# A helical minibinder against a MarR family regulator

The target, a MarR family winged helix-turn-helix transcriptional regulator from Longimicrobium sp.: MNEPVTRSVSLPVSPEQRAAVALGRVVHRTMYRMEQLLKPYGLTPTQYNVLRILNGAGAEGLCGTDIGGRLLSPVPDMTRLLDRMAEAGLLVRERDPRQRRLVRARLTDAGRQMLLDTTPVVDGLHKQQFRRFAPEQVEMLRSLLELFDDSESPAAA

The starting binder, 66 residues long: MSKEELKKIVKKKQKANIKALVKYLKAFAKSPKGSKKKRKFISKKLDKLFDEQDALGEVLEKLEKE

The two are predicted to dock like this:
């Protein structure tokens, strides 16, 4: 019963399955590229995304739950991630003056500067990735991915 | 040349290649749209650098298997 199989089975591949595999391959490649490019800055792709999210949130910052909800993929230990970024001087963590049990993260000047230093590299990567696409193809892709993403969203009305 | 010396050389080449990639990606992000010839040159350079990075990664992976 522990013997390896000696021949394959035929498993049909649907168009949906082919699309899912293609999406996964592109996402994995993009994350791999970002890891390589951000490494000289001492920054992971997830940390880069946290900086982007906090920059968009402005001076009020965000609690860990809100940051986690805006990230592309789950983070097993958000507190540890934010503590490591705080130790690097990229953000500060402070109690919310209105809800003292909540801890908010806010960008520091160093965190903002890190984002300014790294954003052109990431923008260049995106432009290079889409170099063979016509503008209408980029817009069509965005629209289709947002349609797909809306099927995952809660019914907000 | 020892296996460890080869790994060191490959890692050094990877670091240099990443440095070049960062340089050209920044230039590509900032290049004017009217500079079609320059943008095409940068894009082709980036393609070559990414291919080299992938090839170096494959060599390193093979060296680490032993």
């Amino acid at each position: 019963m522990n013997e390896p199989v000696t021949r394959s089975v035929s498993l049909p591949v649907s168009p949906e399955q082919r699309a899912a595999v293609a999406l996964g391959r592109v996402v994995h490649r993009t994350m791999y590229r970002m890891e390589q490019l951000l490494k000289p800055y001492g920054l992971t792709p997830t940390q880069y995304n946290v900086l982007r999210i906090l920059n968009g949130a402005g001076a009020e910052g965000l609690c860990g739950t809100d940051i986690g909800g805006r990230l592309l993929s789950p983070v097993p230990d958000m507190t540890r991630l934010l503590d490591r970024m705080a130790e690097a001087g990229l953000l500060v963590r402070e109690r919310d003056p209105r809800q003292r049990r909540l801890v908010r993260a806010r960008l520091t000047d160093a965190g903002r500067q890190m984002l300014l230093d790294t954003t052109p590299v990431v923008d260049g990567l995106h432009k290079q990735q889409f170099r063979r696409f016509a503008p209408e193809q980029v817009e069509m892709l965005r629209s289709l991915l947002e349609l797909f993403d809306d099927s995952e969203s809660p019914a907000a009305a | 040349m020892s296996k460890e010396e080869l790994k060191k050389i490959v890692k050094k080449k990877q670091k240099a290649n990443i440095k070049a990639l960062v340089k050209y990606l920044k230039a590509f992000a900032k290049s004017p749209k009217g500079s079609k010839k320059k943008r095409k040159f940068i894009s082709k350079k980036l393609d070559k650098l990414f291919d080299e990075q992938d090839a170096l990664g494959e060599v390193l992976e093979k060296l680490e298997k032993e």

The site was mostly helical. Target Leu37, Val121, Gly124 and Leu125 formed a nonpolar patch, bordered by Pro40, Tyr41 and Pro120. Target Arg33 and Gln36 lay on one flank, and Asp123, Lys127, Gln128 and the loop residue Arg131 on the other. The binder's first helix covered the patch, while its second reached both flanks.

Nothing here was measured: all structures and binding effects are computational predictions. Each candidate carried one or more swaps in the binder and was compared with the reference, the best design up to that point.

## The Gln128 flank and the central patch

The first candidate, Ser43→Gln, left predicted binding about level. Serine had hydrogen-bonded to target Gln128, including its backbone, whereas the longer glutamine rested against target Arg131. Binder Asp54 gained a salt bridge to target Arg29, and binder Leu25 lost touch with target Leu125. Gains and losses may have cancelled, and the starting design remained the reference.

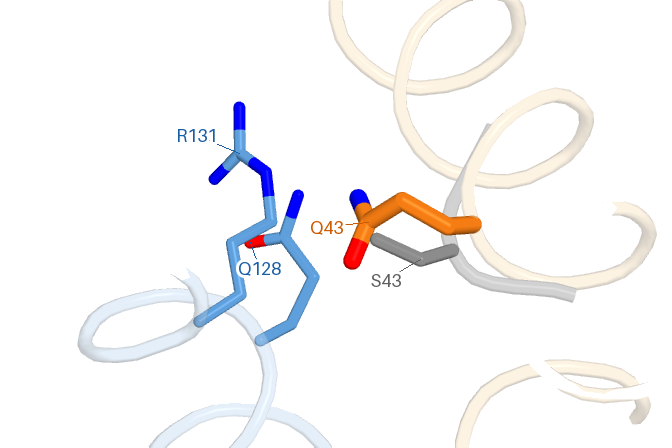
Ser43→Gln beside target Gln128 and Arg131, with the old side chain gray, the new one orange and target residues blue. Throughout, dashed lines are the polar contacts of just the one model drawn; the description keeps to bonds found in a majority of the models.

Against that reference, Ile18→Trp + Leu25→Tyr was computed to be roughly equivalent. Isoleucine had touched target Gln36 and Pro40; tryptophan lay against Pro40 and Tyr41 and hydrogen-bonded to the backbone of Leu37. Tyrosine kept leucine's partners on the patch. Elsewhere, binder Lys26 lost its hydrogen bond to target Tyr41, while binder Asp47 gained a salt bridge to target Arg33. Neither swap was kept.

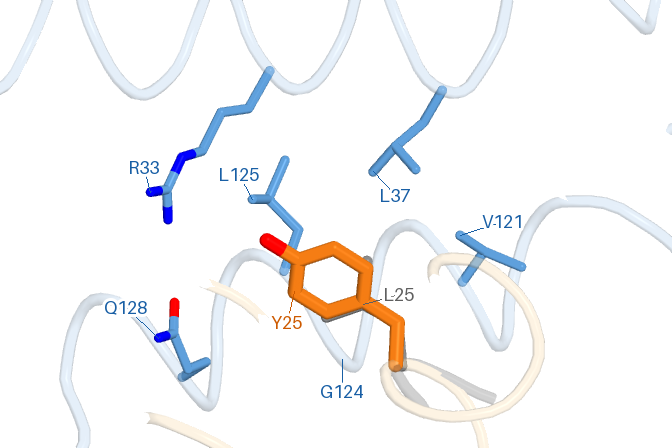
Leu25→Tyr among target Leu37, Val121, Gly124 and Leu125.

The Leu25→Gln variant was predicted to bind more weakly. Leucine had nestled among target Leu37, Val121, Gly124 and Leu125, and with glutamine the binder could not be placed reliably. An amide gives up hydrogen bonds to water when buried, and this patch probably offered little in return.

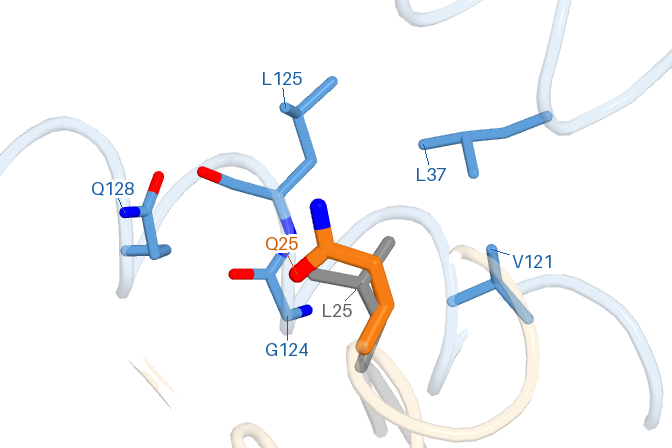
Leu25→Gln with target Leu37, Val121, Gly124 and Leu125.

## The Arg33 flank and the Tyr41 rim

With Asp54→Tyr, predicted binding worsened. Aspartate had formed a salt bridge with target Arg33, while tyrosine only grazed target Tyr32. The hydrogen bond from binder Lys26 to target Tyr41 also disappeared. A neutral ring was apparently a poor exchange for a charge pair.

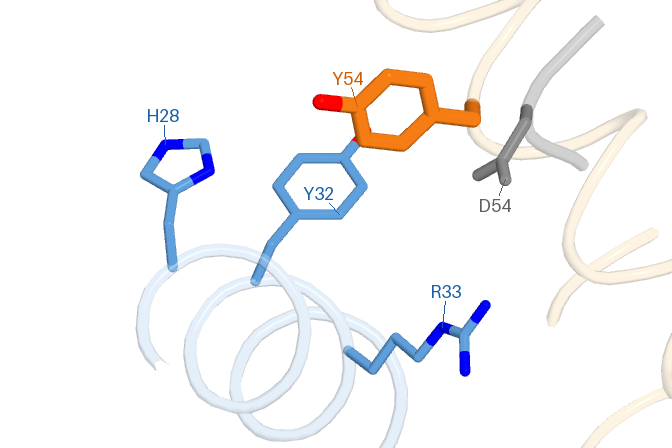
Asp54→Tyr near target His28, Tyr32 and Arg33.

Val22→Ile came out ahead in the prediction and became the reference. Valine had touched target Val121; isoleucine kept that contact and also reached target Tyr41. One extra carbon likely filled space at the rim while preserving the branched, nonpolar character that suits it.

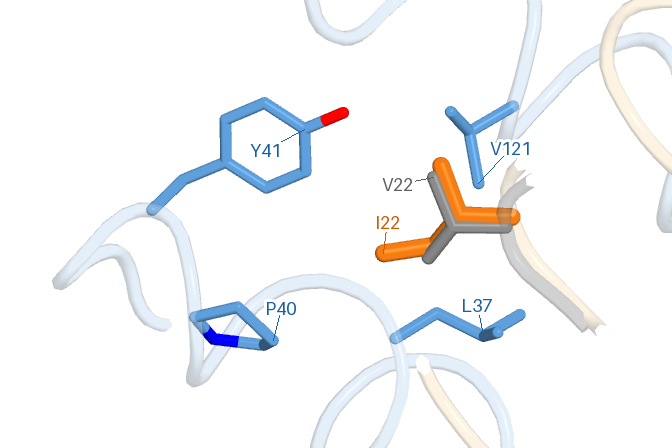
Val22→Ile beside target Leu37, Pro40, Tyr41 and Val121.

The Gln53→Tyr candidate was modelled as a much weaker binder. Glutamine had merely brushed target Gln36, whereas tyrosine lay against target Tyr32, Arg33 and Gln36. These contacts do not explain the loss, and they show that touching more of the target need not help.

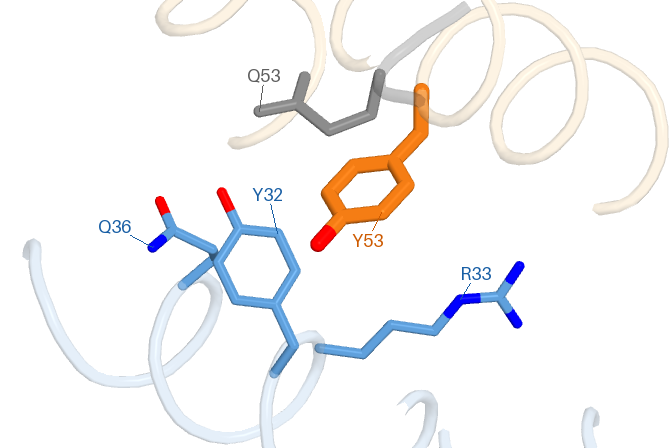
Gln53→Tyr with target Tyr32, Arg33 and Gln36.

## Around Lys127, Arg131 and the patch

Under Phe28→Met + Asp47→Glu, predicted binding improved, and both swaps were carried forward. Phenylalanine had leaned on target Lys127 and Gln128; flexible methionine settled against Gly124 and Lys127, where glycine's lack of a side chain leaves room. Aspartate had bonded to target Gln128 and Arg131; glutamate gave up Gln128 but formed salt bridges with Arg131 and Arg132. Binder Arg39 also came near the like charge of target Lys127. Either swap, or both, could have produced the gain.

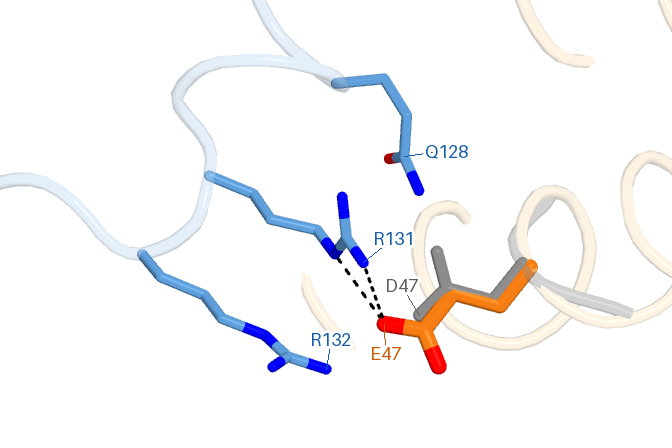
Asp47→Glu beside target Gln128, Arg131 and Arg132.

Compared with this new reference, Leu25→Thr was computed to be far worse. Leucine's fit on the patch gave way to an uncertain binding position. Threonine is shorter and carries a hydroxyl, so it probably lacked both reach and nonpolar surface.

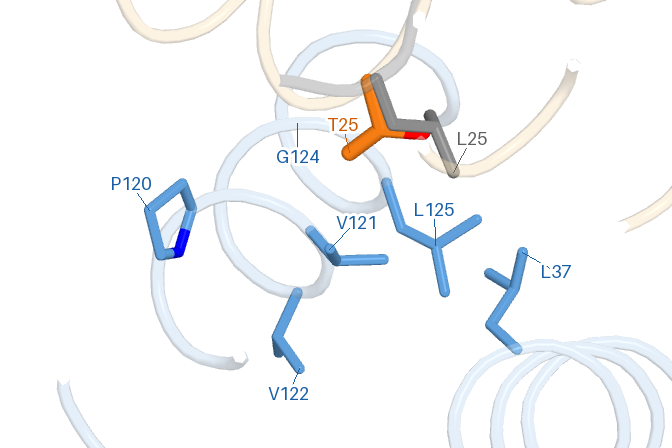
Leu25→Thr laid onto the reference's pose, near target Leu37, Val121, Gly124 and Leu125.

The Lys26→His + Glu47→Arg variant was expected to bind less well. In this reference lysine touched target Val121, and histidine added target Pro120. Arginine replaced glutamate's salt bridges with a positive charge close to target Arg131 and Arg132. Repulsion is the natural suspect, although the swaps were not tested apart.

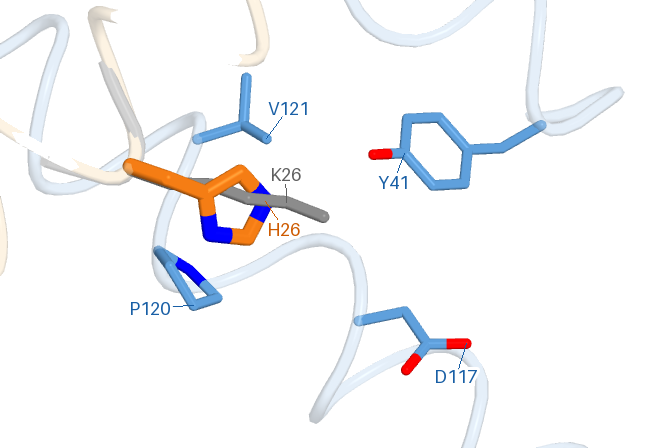
Lys26→His near target Tyr41, Asp117, Pro120 and Val121.

With Met28→Thr + Phe50→Glu, modelled binding declined. Threonine retained methionine's partners, target Gly124 and Lys127. Phenylalanine had rested on target Arg33 and Leu125, but glutamate only skimmed Arg33 and Gln128, forming no salt bridge. Binder Ile22 also lost target Tyr41. Reduced nonpolar packing could account for the result, with neither swap singled out.

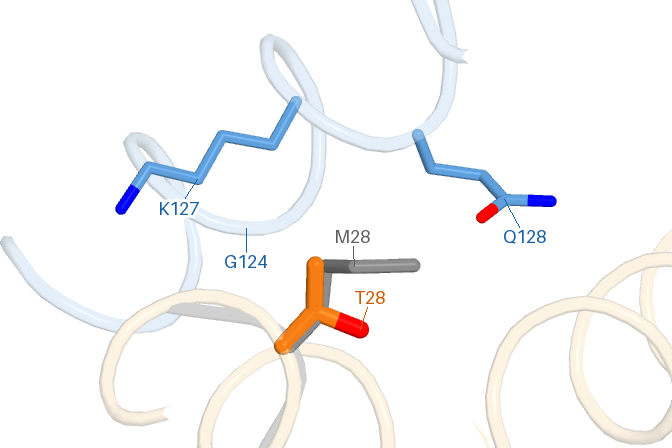
Met28→Thr beside target Gly124, Lys127 and Gln128.

Ile22→Tyr + Phe50→Ile fell far below the reference in the prediction. Binder Ile22 had contacted target Tyr41 and Val121, and binder Phe50 target Arg33 and Leu125; the variant had no dependable placement. Tyrosine may have crowded the rim, or isoleucine may have covered less than the ring it replaced.

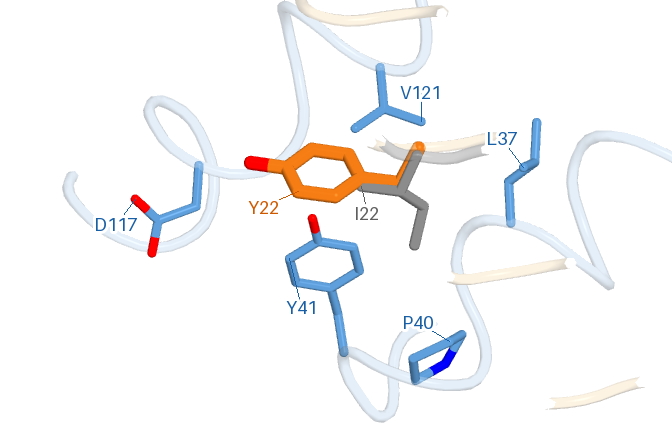
Ile22→Tyr laid onto the reference's pose, near target Leu37, Pro40, Tyr41 and Val121.

## The binder's second helix and the rim

The Lys40→Glu variant was predicted to bind much like the reference, which stayed in place. Neither side chain made lasting contact with the target, although binder Ser43 gained a hydrogen bond to target Arg131. Reversing the charge probably mattered little because it lay outside the interface.

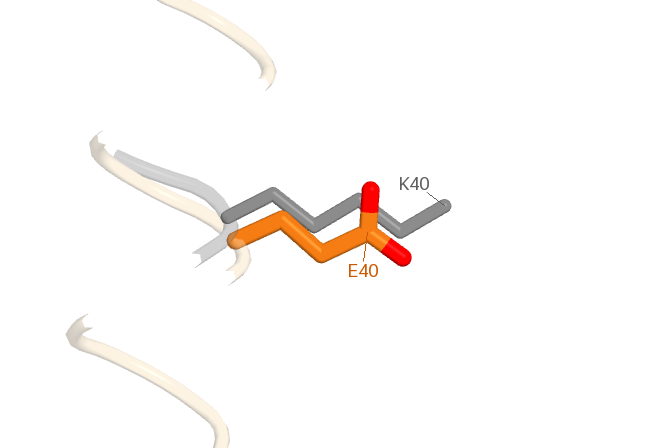
Lys40→Glu, with no target residue close enough to be drawn.

For Lys26→Thr + Asp54→Gln, predicted binding worsened. Threonine touched target Pro120 in place of lysine's Val121. Aspartate had formed salt bridges with target Arg29 and Arg33, whereas glutamine found no steady partner. This echoed Asp54→Tyr and suggested that the negative charge mattered, though the swap at 26 may have contributed.

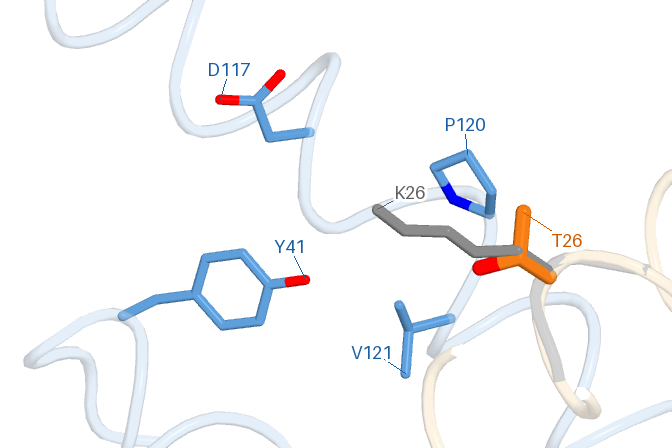
Lys26→Thr near target Tyr41, Asp117, Pro120 and Val121.

Ile22→Thr + Leu46→Gln was computed to be much worse than the reference. Isoleucine had packed against target Tyr41 and Val121, and leucine against target Gln128, but the new complex was too uncertain to read contacts from. Both swaps put polar groups where hydrocarbon had been, plausibly making burial more costly.

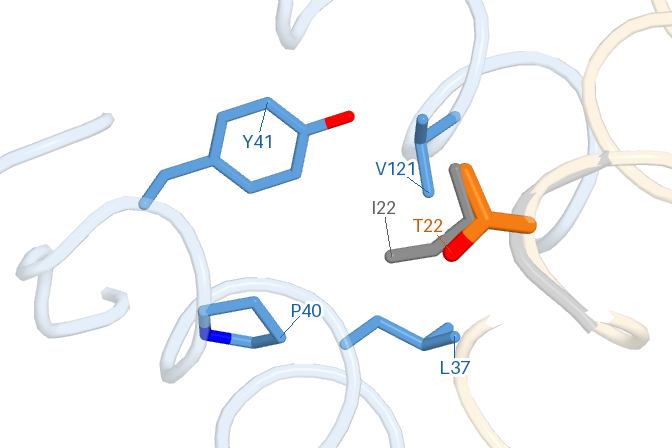
Ile22→Thr with target Leu37, Pro40, Tyr41 and Val121.

## From Leu37 across to Asp123 and Gln128

The Leu25→Val + Leu46→Glu candidate was a far weaker binder in the prediction. The leucines had covered the patch and target Gln128 respectively; without them, no convincing arrangement emerged. Valine may have been too short, and glutamate may have brought charge into a sheltered spot.

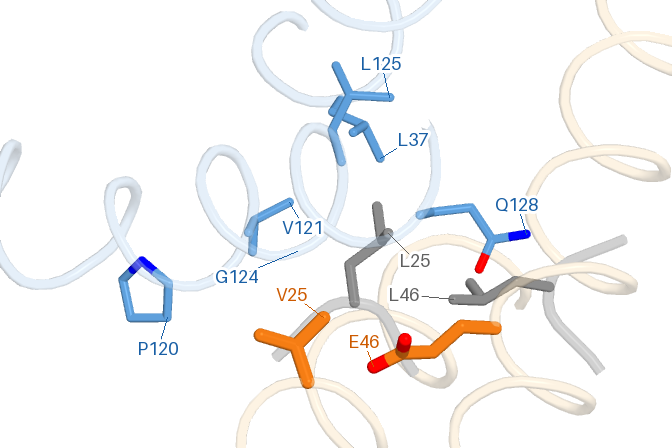
Leu25→Val + Leu46→Glu near target Leu37, Val121, Leu125 and Gln128.

With Ala29→Lys + Glu47→Asp, expected binding dropped sharply. Alanine had sat against target Pro120 and Asp123, with a backbone hydrogen bond to Lys127; lysine held no steady contact. Aspartate kept the salt bridge to target Arg131 and regained Gln128, but lost Arg132. The whole binder shifted, its Ile18 moving from target Gln36 and Pro40 to Leu37 and Tyr41. Lysine may have been too long for alanine's close fit.

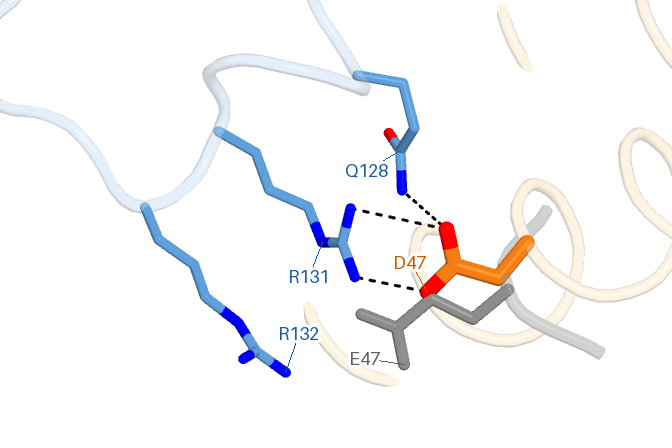
Glu47→Asp beside target Gln128, Arg131 and Arg132.

Leu25→Tyr, now on its own, was predicted to be far worse than the reference. Leucine's contacts with the patch gave way to an unreliable placement. Tyrosine had been tolerated alongside Trp18 in the starting design, so its fit seemingly depended on the surrounding binder residues.

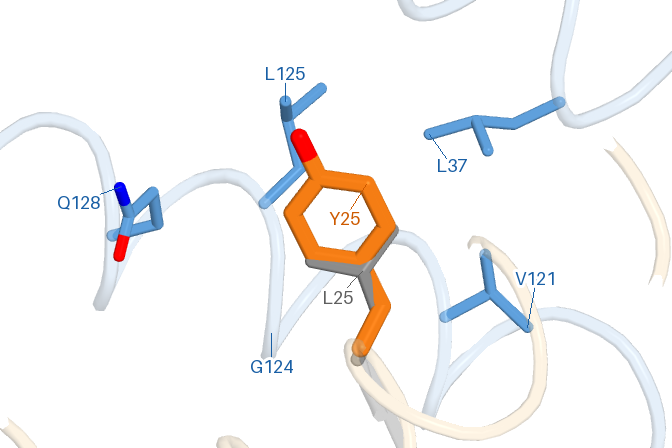
Leu25→Tyr among target Leu37, Val121, Gly124 and Leu125.

The Leu25→Asp + Ser43→Ala variant was modelled as binding much more weakly, and its position on the target was unresolved. Aspartate put a charge where leucine had met the nonpolar patch, and alanine removed the hydroxyl that had bonded to target Gln128. Earlier single swaps at 25 make aspartate a likely cause, without clearing alanine.

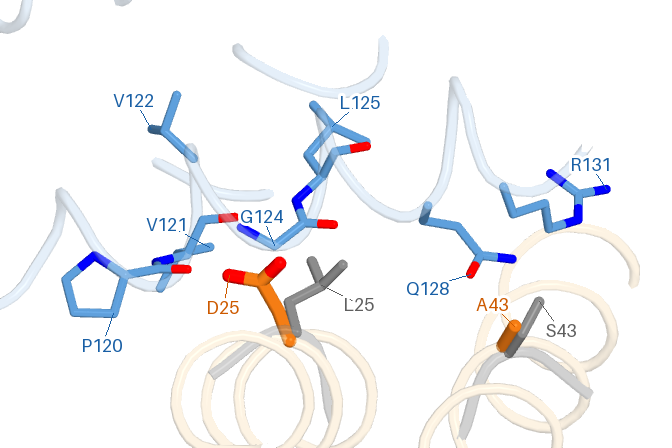
Leu25→Asp + Ser43→Ala laid onto the reference's pose, near target Val121, Leu125, Gln128 and Arg131.

With Ala29→Ser + Glu47→Asp, predicted binding improved, and both swaps were kept. Serine preserved alanine's packing on target Pro120 and Asp123 and the backbone bond to Lys127, while adding a hydrogen bond to Asp123. Aspartate again traded target Arg132 for Gln128 and retained Arg131. This candidate differed from the Lys29 one only at position 29, so serine was clearly favored over lysine, but the gain over the reference belonged to the pair.

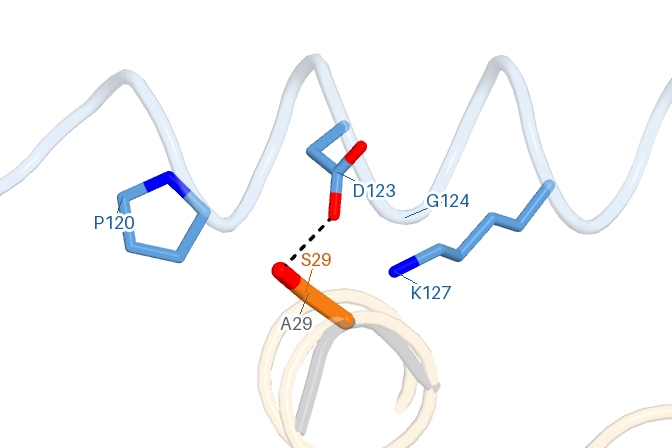
Ala29→Ser beside target Pro120, Asp123, Gly124 and Lys127.

## What this target wants from a binder

That last candidate was the best overall: MSKEELKKIVKKKQKANIKALIKYLKAMSKSPKGSKKKRKFISKKLDKLFDEQDALGEVLEKLEKE

It carried Val22→Ile + Phe28→Met + Ala29→Ser, with position 47 back at its original aspartate. It was predicted to bind far better than the starting design, with a confidently modelled interface.

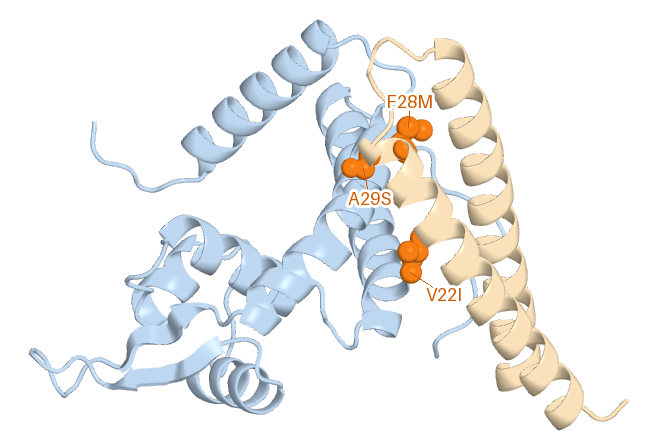
The final complex, with the target pale blue, the binder pale orange and side chains that differ from the start as orange spheres.

The predictions favor a nonpolar center, with binder Leu25 on target Leu37, Val121, Gly124 and Leu125, and binder Ile22 against target Val121. Binder Met28 near target Gly124, Leu46 on target Gln128 and Phe50 on target Arg33 and Leu125 extend that packing, though these positions were changed only in pairs.

At the edges, the predictions favor a small residue at binder position 29, such as serine bonding to target Asp123, and acidic side chains at 47 and 54, facing target Arg131 and Arg33. Binder positions 40 and 43 each tolerated a polar replacement. The changes to avoid are polar or shorter residues at 25, tyrosine there in the later background, and tyrosine at 53. Lysine at 29, positive charge at 47 and loss of the acid at 54 also accompanied weaker predicted binding.